User: Which surface of the gliding motility protein GldC, from Saprospirales, does this 94-residue minibinder cover?

Target: MGNSKKNDYITLEIELDDKKMPSKINWSASGQRNEEAQSDEVKAFFLTMFDAKSRDTLEIDLWTTKMQIIEMDRFVFQSLNALTKLYIRSTNNRQLAEQMQQFVQYFGQKTEIIK

Starting binder: ESRIEIARQLVEALEARDDARFREILREYGLPEEVYEVVSQFPPNLRAVIFLALLSSDNYRKILALLRSGNSIRIRIRLDSGGEAEFEVEISAN

Structure prediction before any mutation:
């Protein structure tokens, strides 16, 4: 049985400043503990959805006004690496995944995440 | 006609500055031209979310009013609905 609370959502709460720019993003997931669940702050997210009917992708990508360029470099680097892993796991296309990994390494070197 | 694809087309039309196509999509889905003016006040990265909110509501005029005064957006992705993910957007004012 375990946790019986069944509001099974990932929730992103985006606050906007007076210029309609994202100023704060909190996320939470349902799955209550004995204590109050707290939301956690993030500075960015990248959400993509492949529509089953149209077979096209919609991207929702937001970052707050506090996101620094060096943080964006790290976020993008880690996201590219995750996409490379997704691609090999889902397609087994080793040749193209290796090319993707080469670019990820190049990106990390140019942004000085990999030294 | 999935809401995701319609939102994508609206974003694409704005990015291409194709006003005729944008207005045609609005007419097809019963949205007023006011949408253009309201959405243009937001940064580009929020427009997809706003279109999904407008397309998911039974009362787009309430959404438009909230967009003019609201200061928060909630996105919910339902995880355990029998393997079917649901995407919800809510706009609110404080």
């Amino acid at each position: 049985m375990g946790n019986s609370k069944k509001n099974d959502y990932i929730t992103l709460e985006i606050e906007l400043d007076d210029k309609k720019m994202p100023s704060k993003i909190n996320w939470s997931a349902s799955g209550q503990r004995n204590e109050e669940a707290q939301s956690d702050e993030v500075k960015a997210f990248f959400l993509t959805m492949f529509d089953a009917k149209s077979r096209d992708t919609l991207e929702i990508d937001l970052w707050t006004t506090k996101m620094q360029i060096i943080e964006m470099d790290r976020f993008v680097f880690q996201s590219l690496n995750a996409l490379t892993k997704l691609y090999i796991r889902s397609t087994n296309n080793r040749q193209l995944a290796e090319q993707m990994q080469q670019f990820v390494q190049y990106f990390g070197q140019k942004t000085e995440i990999i030294k | 006609e999935s809401r995701i694809e319609i939102a994508r087309q609206l974003v694409e039309a704005l990015e291409a500055r194709d006003d005729a196509r944008f207005r045609e999509i609005l007419r097809e889905y019963g949205l007023p031209e006011e949408v253009y003016e309201v959405v243009s006040q937001f940064p580009p990265n929020l427009r997809a979310v706003i279109f999904l909110a407008l397309l998911s509501s039974d009362n787009y005029r309430k959404i438009l009013a909230l967009l003019r005064s609201g200061n928060s957006i909630r996105i919910r992705i339902r995880l355990d609905s029998g393997g079917e993910a649901e995407f919800e957007v809510e706009i609110s004012a404080n």

Reply: It covers an exposed strand edge and the hydrophobic patch beside it. Binder residues 71 to 79 pair with the target's backbone from D8 to L16, while the binder's helices rest on target L58, I60 and L62. All structures and binding outcomes here are computed, not measured.

User: Each round mutates the best design so far, the parent sequence. Is N45G predicted to bind tighter or looser than the start?

Reply: Tighter, by prediction, so it joins the parent sequence. The asparagine, in helix 4, lies against target L62, whereas glycine forms a backbone hydrogen bond with target D61. Removing the side chain probably lets the backbones approach.

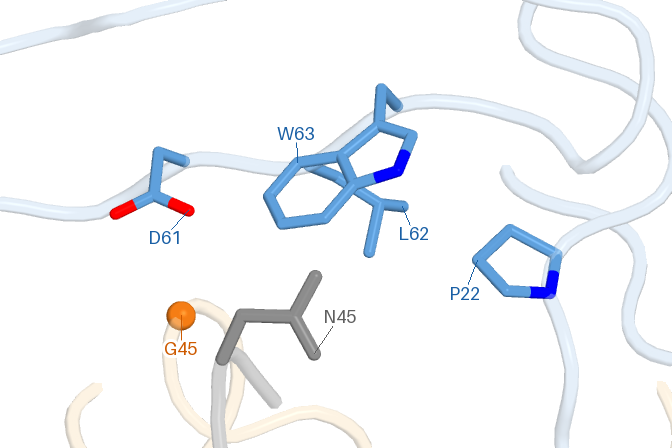
N45G near target D61 and L62, with the old side chain gray, the new orange and the target blue. Dashes in these pictures mark polar contacts in a single prediction; a bond that most other predictions lack is treated as absent in the text.

User: I only have budget for predicted improvements. Does E5Y with G45V qualify?

Reply: It doesn't; predicted binding drops sharply. Tyrosine touches target S54 as glutamate does. Valine meets target L62 and W63 but loses the bond to D61, a plausible cause, though the two mutations aren't separated.

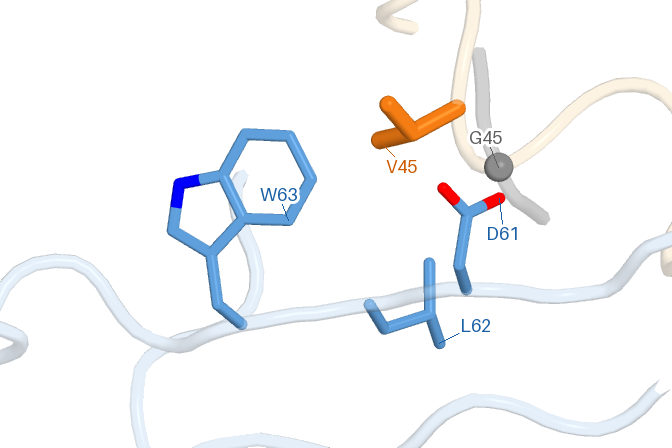
G45V with target D61, L62 and W63.

User: Should L46Y with S72W be expected to bind worse than the parent sequence?

Reply: Yes, far worse in the prediction. Tyrosine extends beyond leucine's contact with target L62 to I14, L16 and P22, but binder G45 loses its backbone bond. Position 72 only grazes the target either way. The tyrosine ring may wedge helix 4 away, although the tryptophan could also contribute.

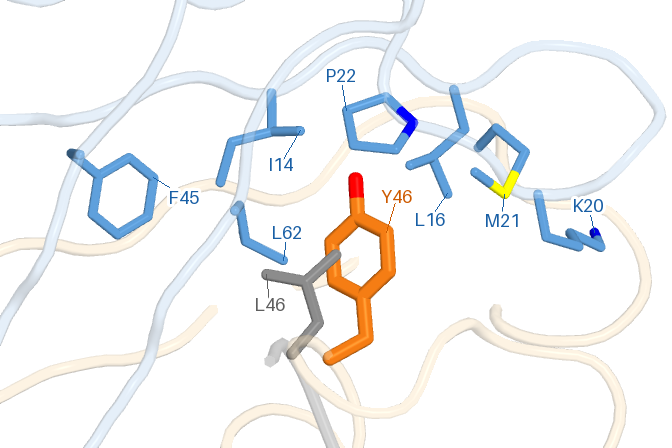
L46Y among target I14, L16, P22 and L62.

User: Is A48L modelled as tighter or looser?

Reply: Tighter in the model, and it is carried forward. Alanine in helix 4 scarcely reaches target L58, E59 and I60. Leucine settles against I60, presumably burying more of the hydrophobic patch.

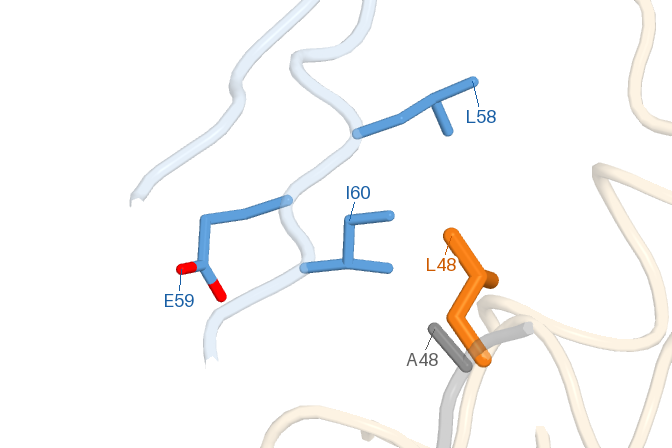
A48L beside target L58, E59 and I60.

User: Does G45R with R76V qualify for my budget?

Reply: It doesn't; computed binding goes down. The binder shifts, and R45 touches target L62 and W63 without glycine's bond to D61. On the binder's strand, valine trades target Y9 and T11 for E13. Either mutation could be responsible.

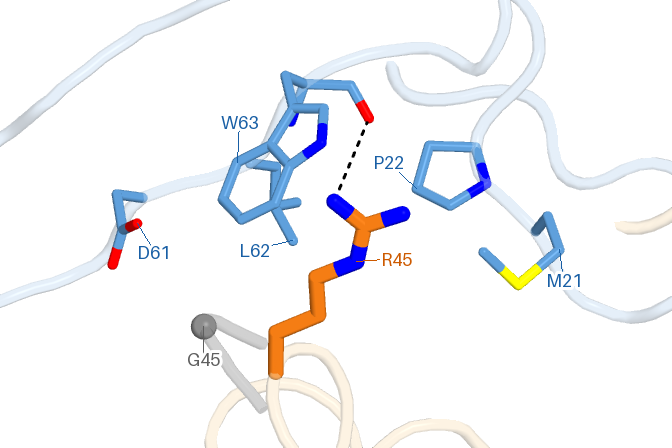
G45R near target D61, L62 and W63.

User: Should we expect L46H to bind worse?

Reply: Yes, it is predicted to be far worse. Leucine rests on target L62, while the histidine variant has no reliable placement. A polar ring probably suits this greasy spot poorly.

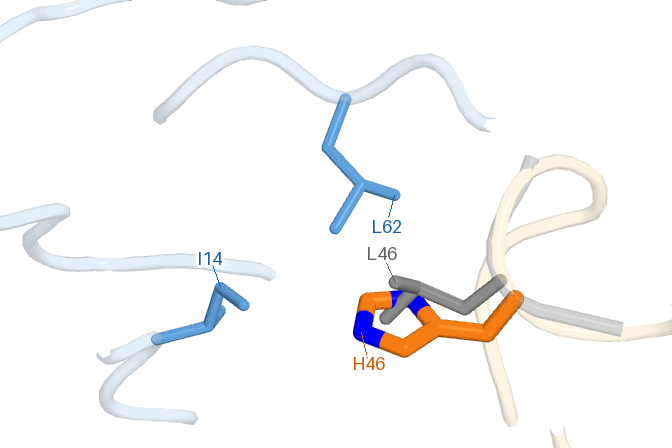
L46H with target I14 and L62.

User: Does S2T come out tighter or looser?

Reply: Neither; predicted affinity roughly matches the parent sequence, which stays. Threonine leans on target K53, which serine only brushes, but this contact near the binder's terminus seems to matter little.

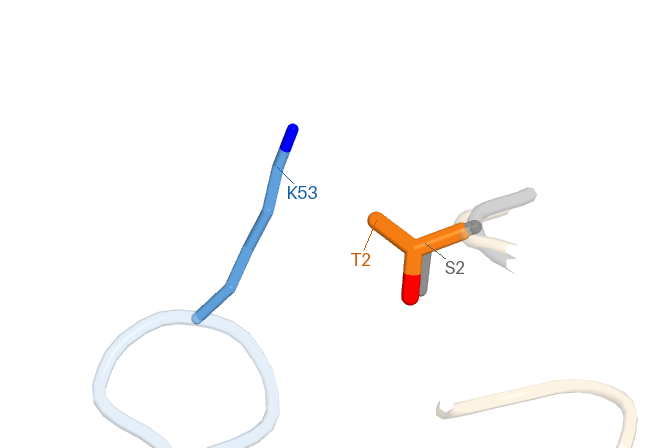
S2T beside target K53.

User: Does V49A with R78I make the cut?

Reply: It doesn't; modelled binding is about flat. Alanine gives up most of valine's contact with target I60. Isoleucine touches target N7 but loses arginine's hydrogen bond to it and the contact with Y9. Gains elsewhere, including a salt bridge from binder E84 to target K53, may compensate.

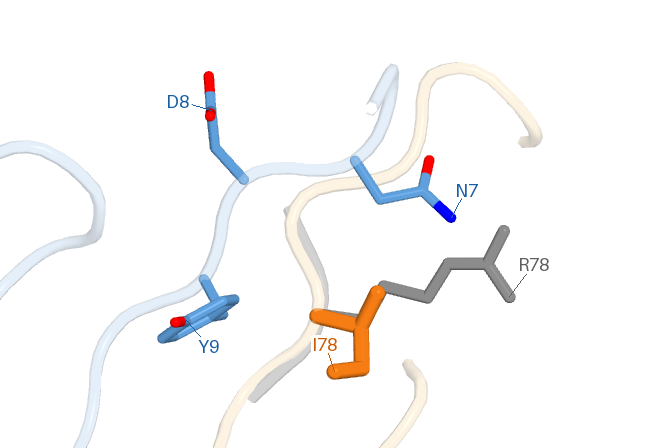
R78I with target N7, D8 and Y9.

User: Is L79R expected to bind worse?

Reply: Yes, the prediction is worse. Just past the binder's pairing strand, leucine nestles against target D8, Y9 and I10. Arginine keeps only the backbone bond to D8, suggesting that nonpolar packing matters here too.

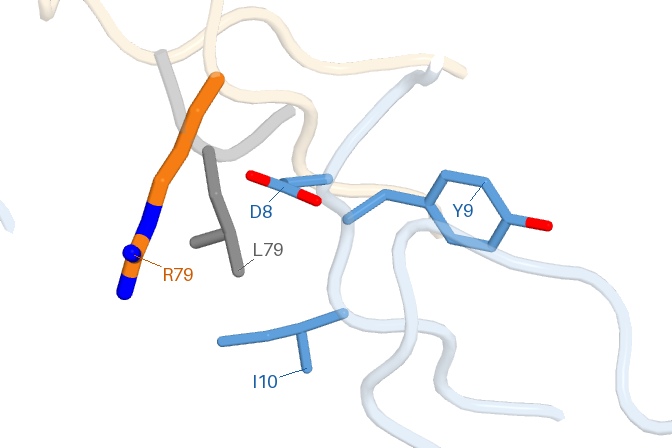
L79R beside target D8, Y9 and I10.

User: Is the prediction for A85K tighter or looser?

Reply: Much looser, as computed. This loop alanine hydrogen-bonds through its backbone to target D51, while lysine holds no lasting contact. The long, charged side chain may not fit so close to the target.

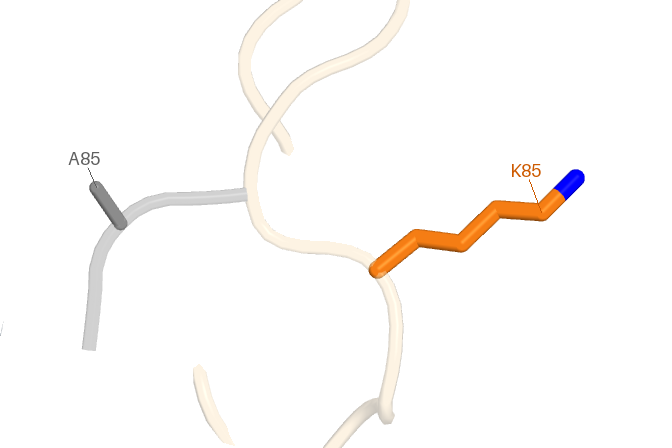
A85K, with the old binder laid onto the new pose and no target residue close enough to draw.

User: Does I73F earn a place in the budget?

Reply: It doesn't; predicted binding falls. Phenylalanine keeps the strand's backbone bond to target I14 and its contact with L16, and adds packing against I14. The contacts don't explain the loss.

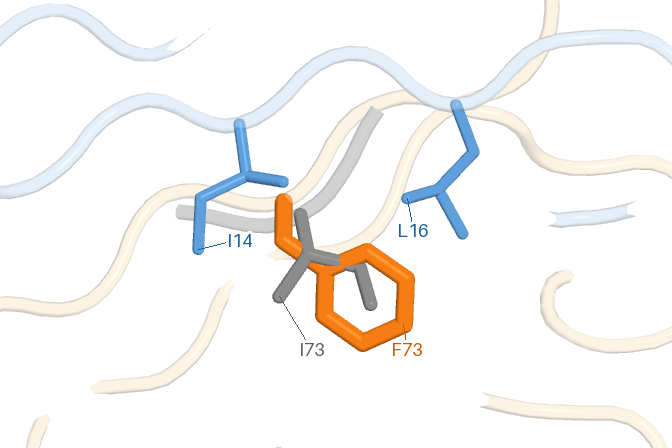
I73F with target I14 and L16.

User: Should R8Y fare worse than the parent sequence?

Reply: Yes, weaker binding is expected. Arginine in helix 1 lies across target D56 and L58 and forms a salt bridge with D56. Tyrosine only skims D56 and T57, so the lost charge pair and packing are the likely cost.

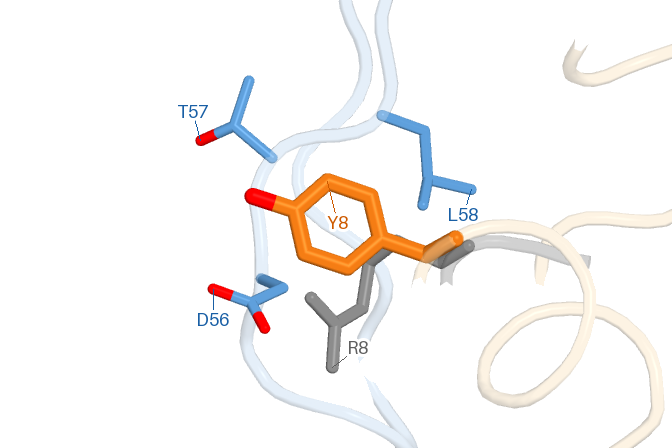
R8Y near target D56, T57 and L58.

User: Is G45Y computed to be tighter or looser?

Reply: Far looser, by prediction. Glycine bonds to target D61, but with tyrosine no dependable bound arrangement emerges. This round isolates position 45 and supports the idea that it has little room.

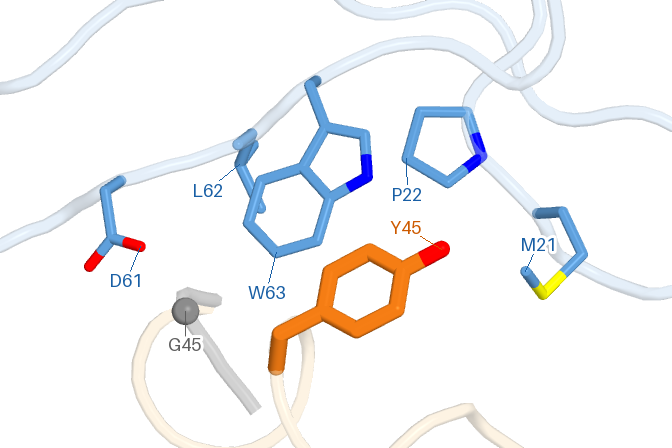
G45Y with target D61, L62 and W63.

User: Does E5Q with I75W qualify?

Reply: It doesn't; predicted binding falls steeply. In the parent sequence, E5 touches target S54, and I75 bonds to target L12 and rests against I14. The variant can't be placed with confidence. Tryptophan may crowd the strand pairing, but its effect isn't separated from glutamine's.

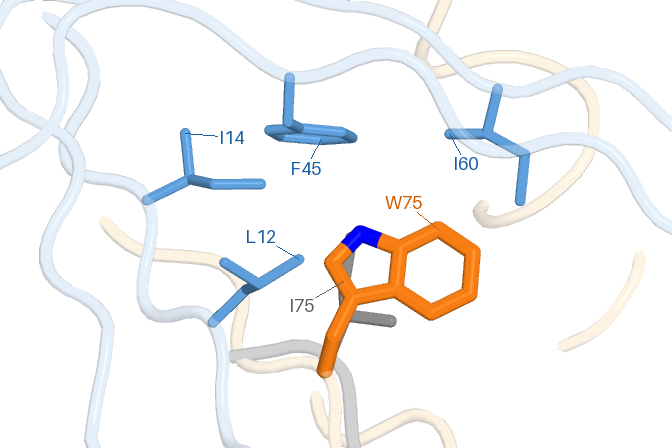
I75W among target L12, I14, F45 and I60.

User: Should N71I with R78F be expected to bind worse?

Reply: No, it is predicted to bind better, and both mutations enter the parent sequence. Isoleucine keeps asparagine's backbone bond to target L16 and adds side-chain contact with it. Phenylalanine loses the hydrogen bond to target N7, stays against Y9 and reaches K6. Nonpolar packing at both ends of the strand may help, though neither mutation can be credited alone.

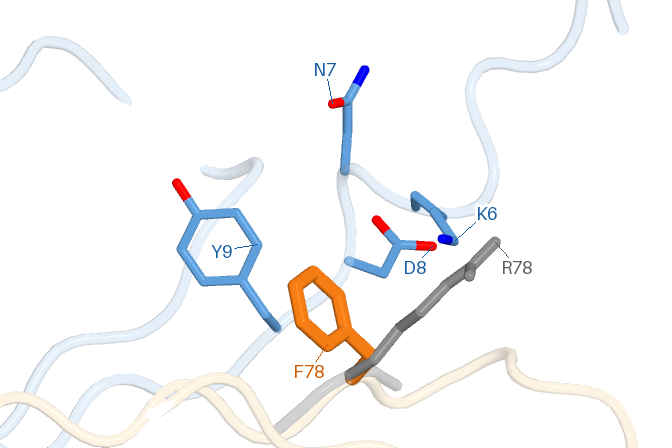
R78F beside target K6, N7, D8 and Y9.

User: Is I73W with G83M modelled as tighter or looser?

Reply: Much looser in the model. Tryptophan keeps the backbone bond to target I14 and touches L16, while binder L46 and I71 lose their hold on that leucine. Methionine loses the loop glycine's backbone bond to target A52. Bulk at either site could be the cause.

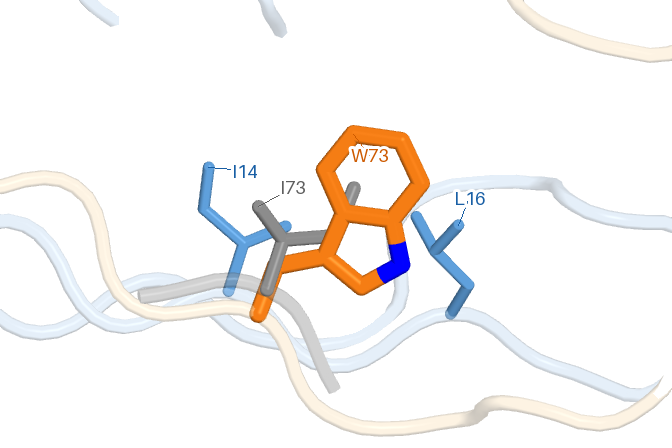
I73W with target I14 and L16.

User: Which design is best overall?

Reply: The one carrying N45G, A48L, N71I and R78F. It is predicted to bind far better than the start, with a confidently modelled interface.

Final binder: ESRIEIARQLVEALEARDDARFREILREYGLPEEVYEVVSQFPPGLRLVIFLALLSSDNYRKILALLRSGISIRIRIFLDSGGEAEFEVEISAN

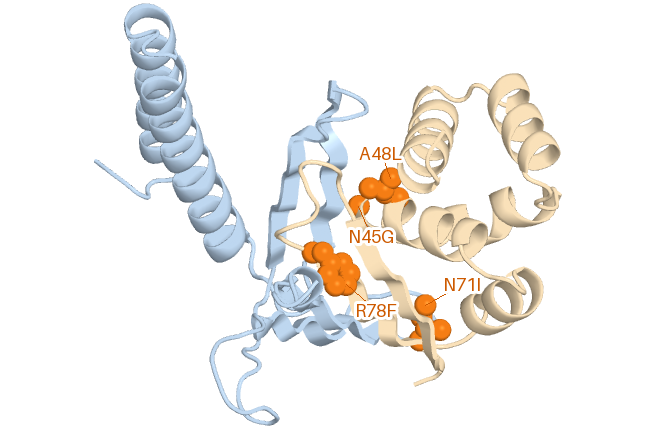
The final complex, with the target pale blue, the binder pale orange and side chains that differ from the start as orange spheres.

User: What does this target want from a binder?

Reply: The predictions favor a strand that pairs with the target's edge through the backbones of binder 71, 73, 75, 77 and 79. They prefer nonpolar side chains at its ends: I71 and F78, taken together, against target L16 and Y9, and L79 against target I10. Midway, they favor keeping isoleucine at binder 73 and 75, since every variant with an aromatic there fares worse, though only I73F is isolated.

Over the hydrophobic patch, they favor glycine at binder 45 for the bond to target D61, and leucines at binder 46 and 48 for target L62 and I60. Around the rim, they favor binder R8 opposite target D56, and small residues at binder 85 and possibly 83.

They disfavor bulk at binder 45, polar rings at 46, and long, positively charged side chains at 79 or 85. Touching more of the target is no guarantee of better predicted binding, especially when it costs a backbone hydrogen bond.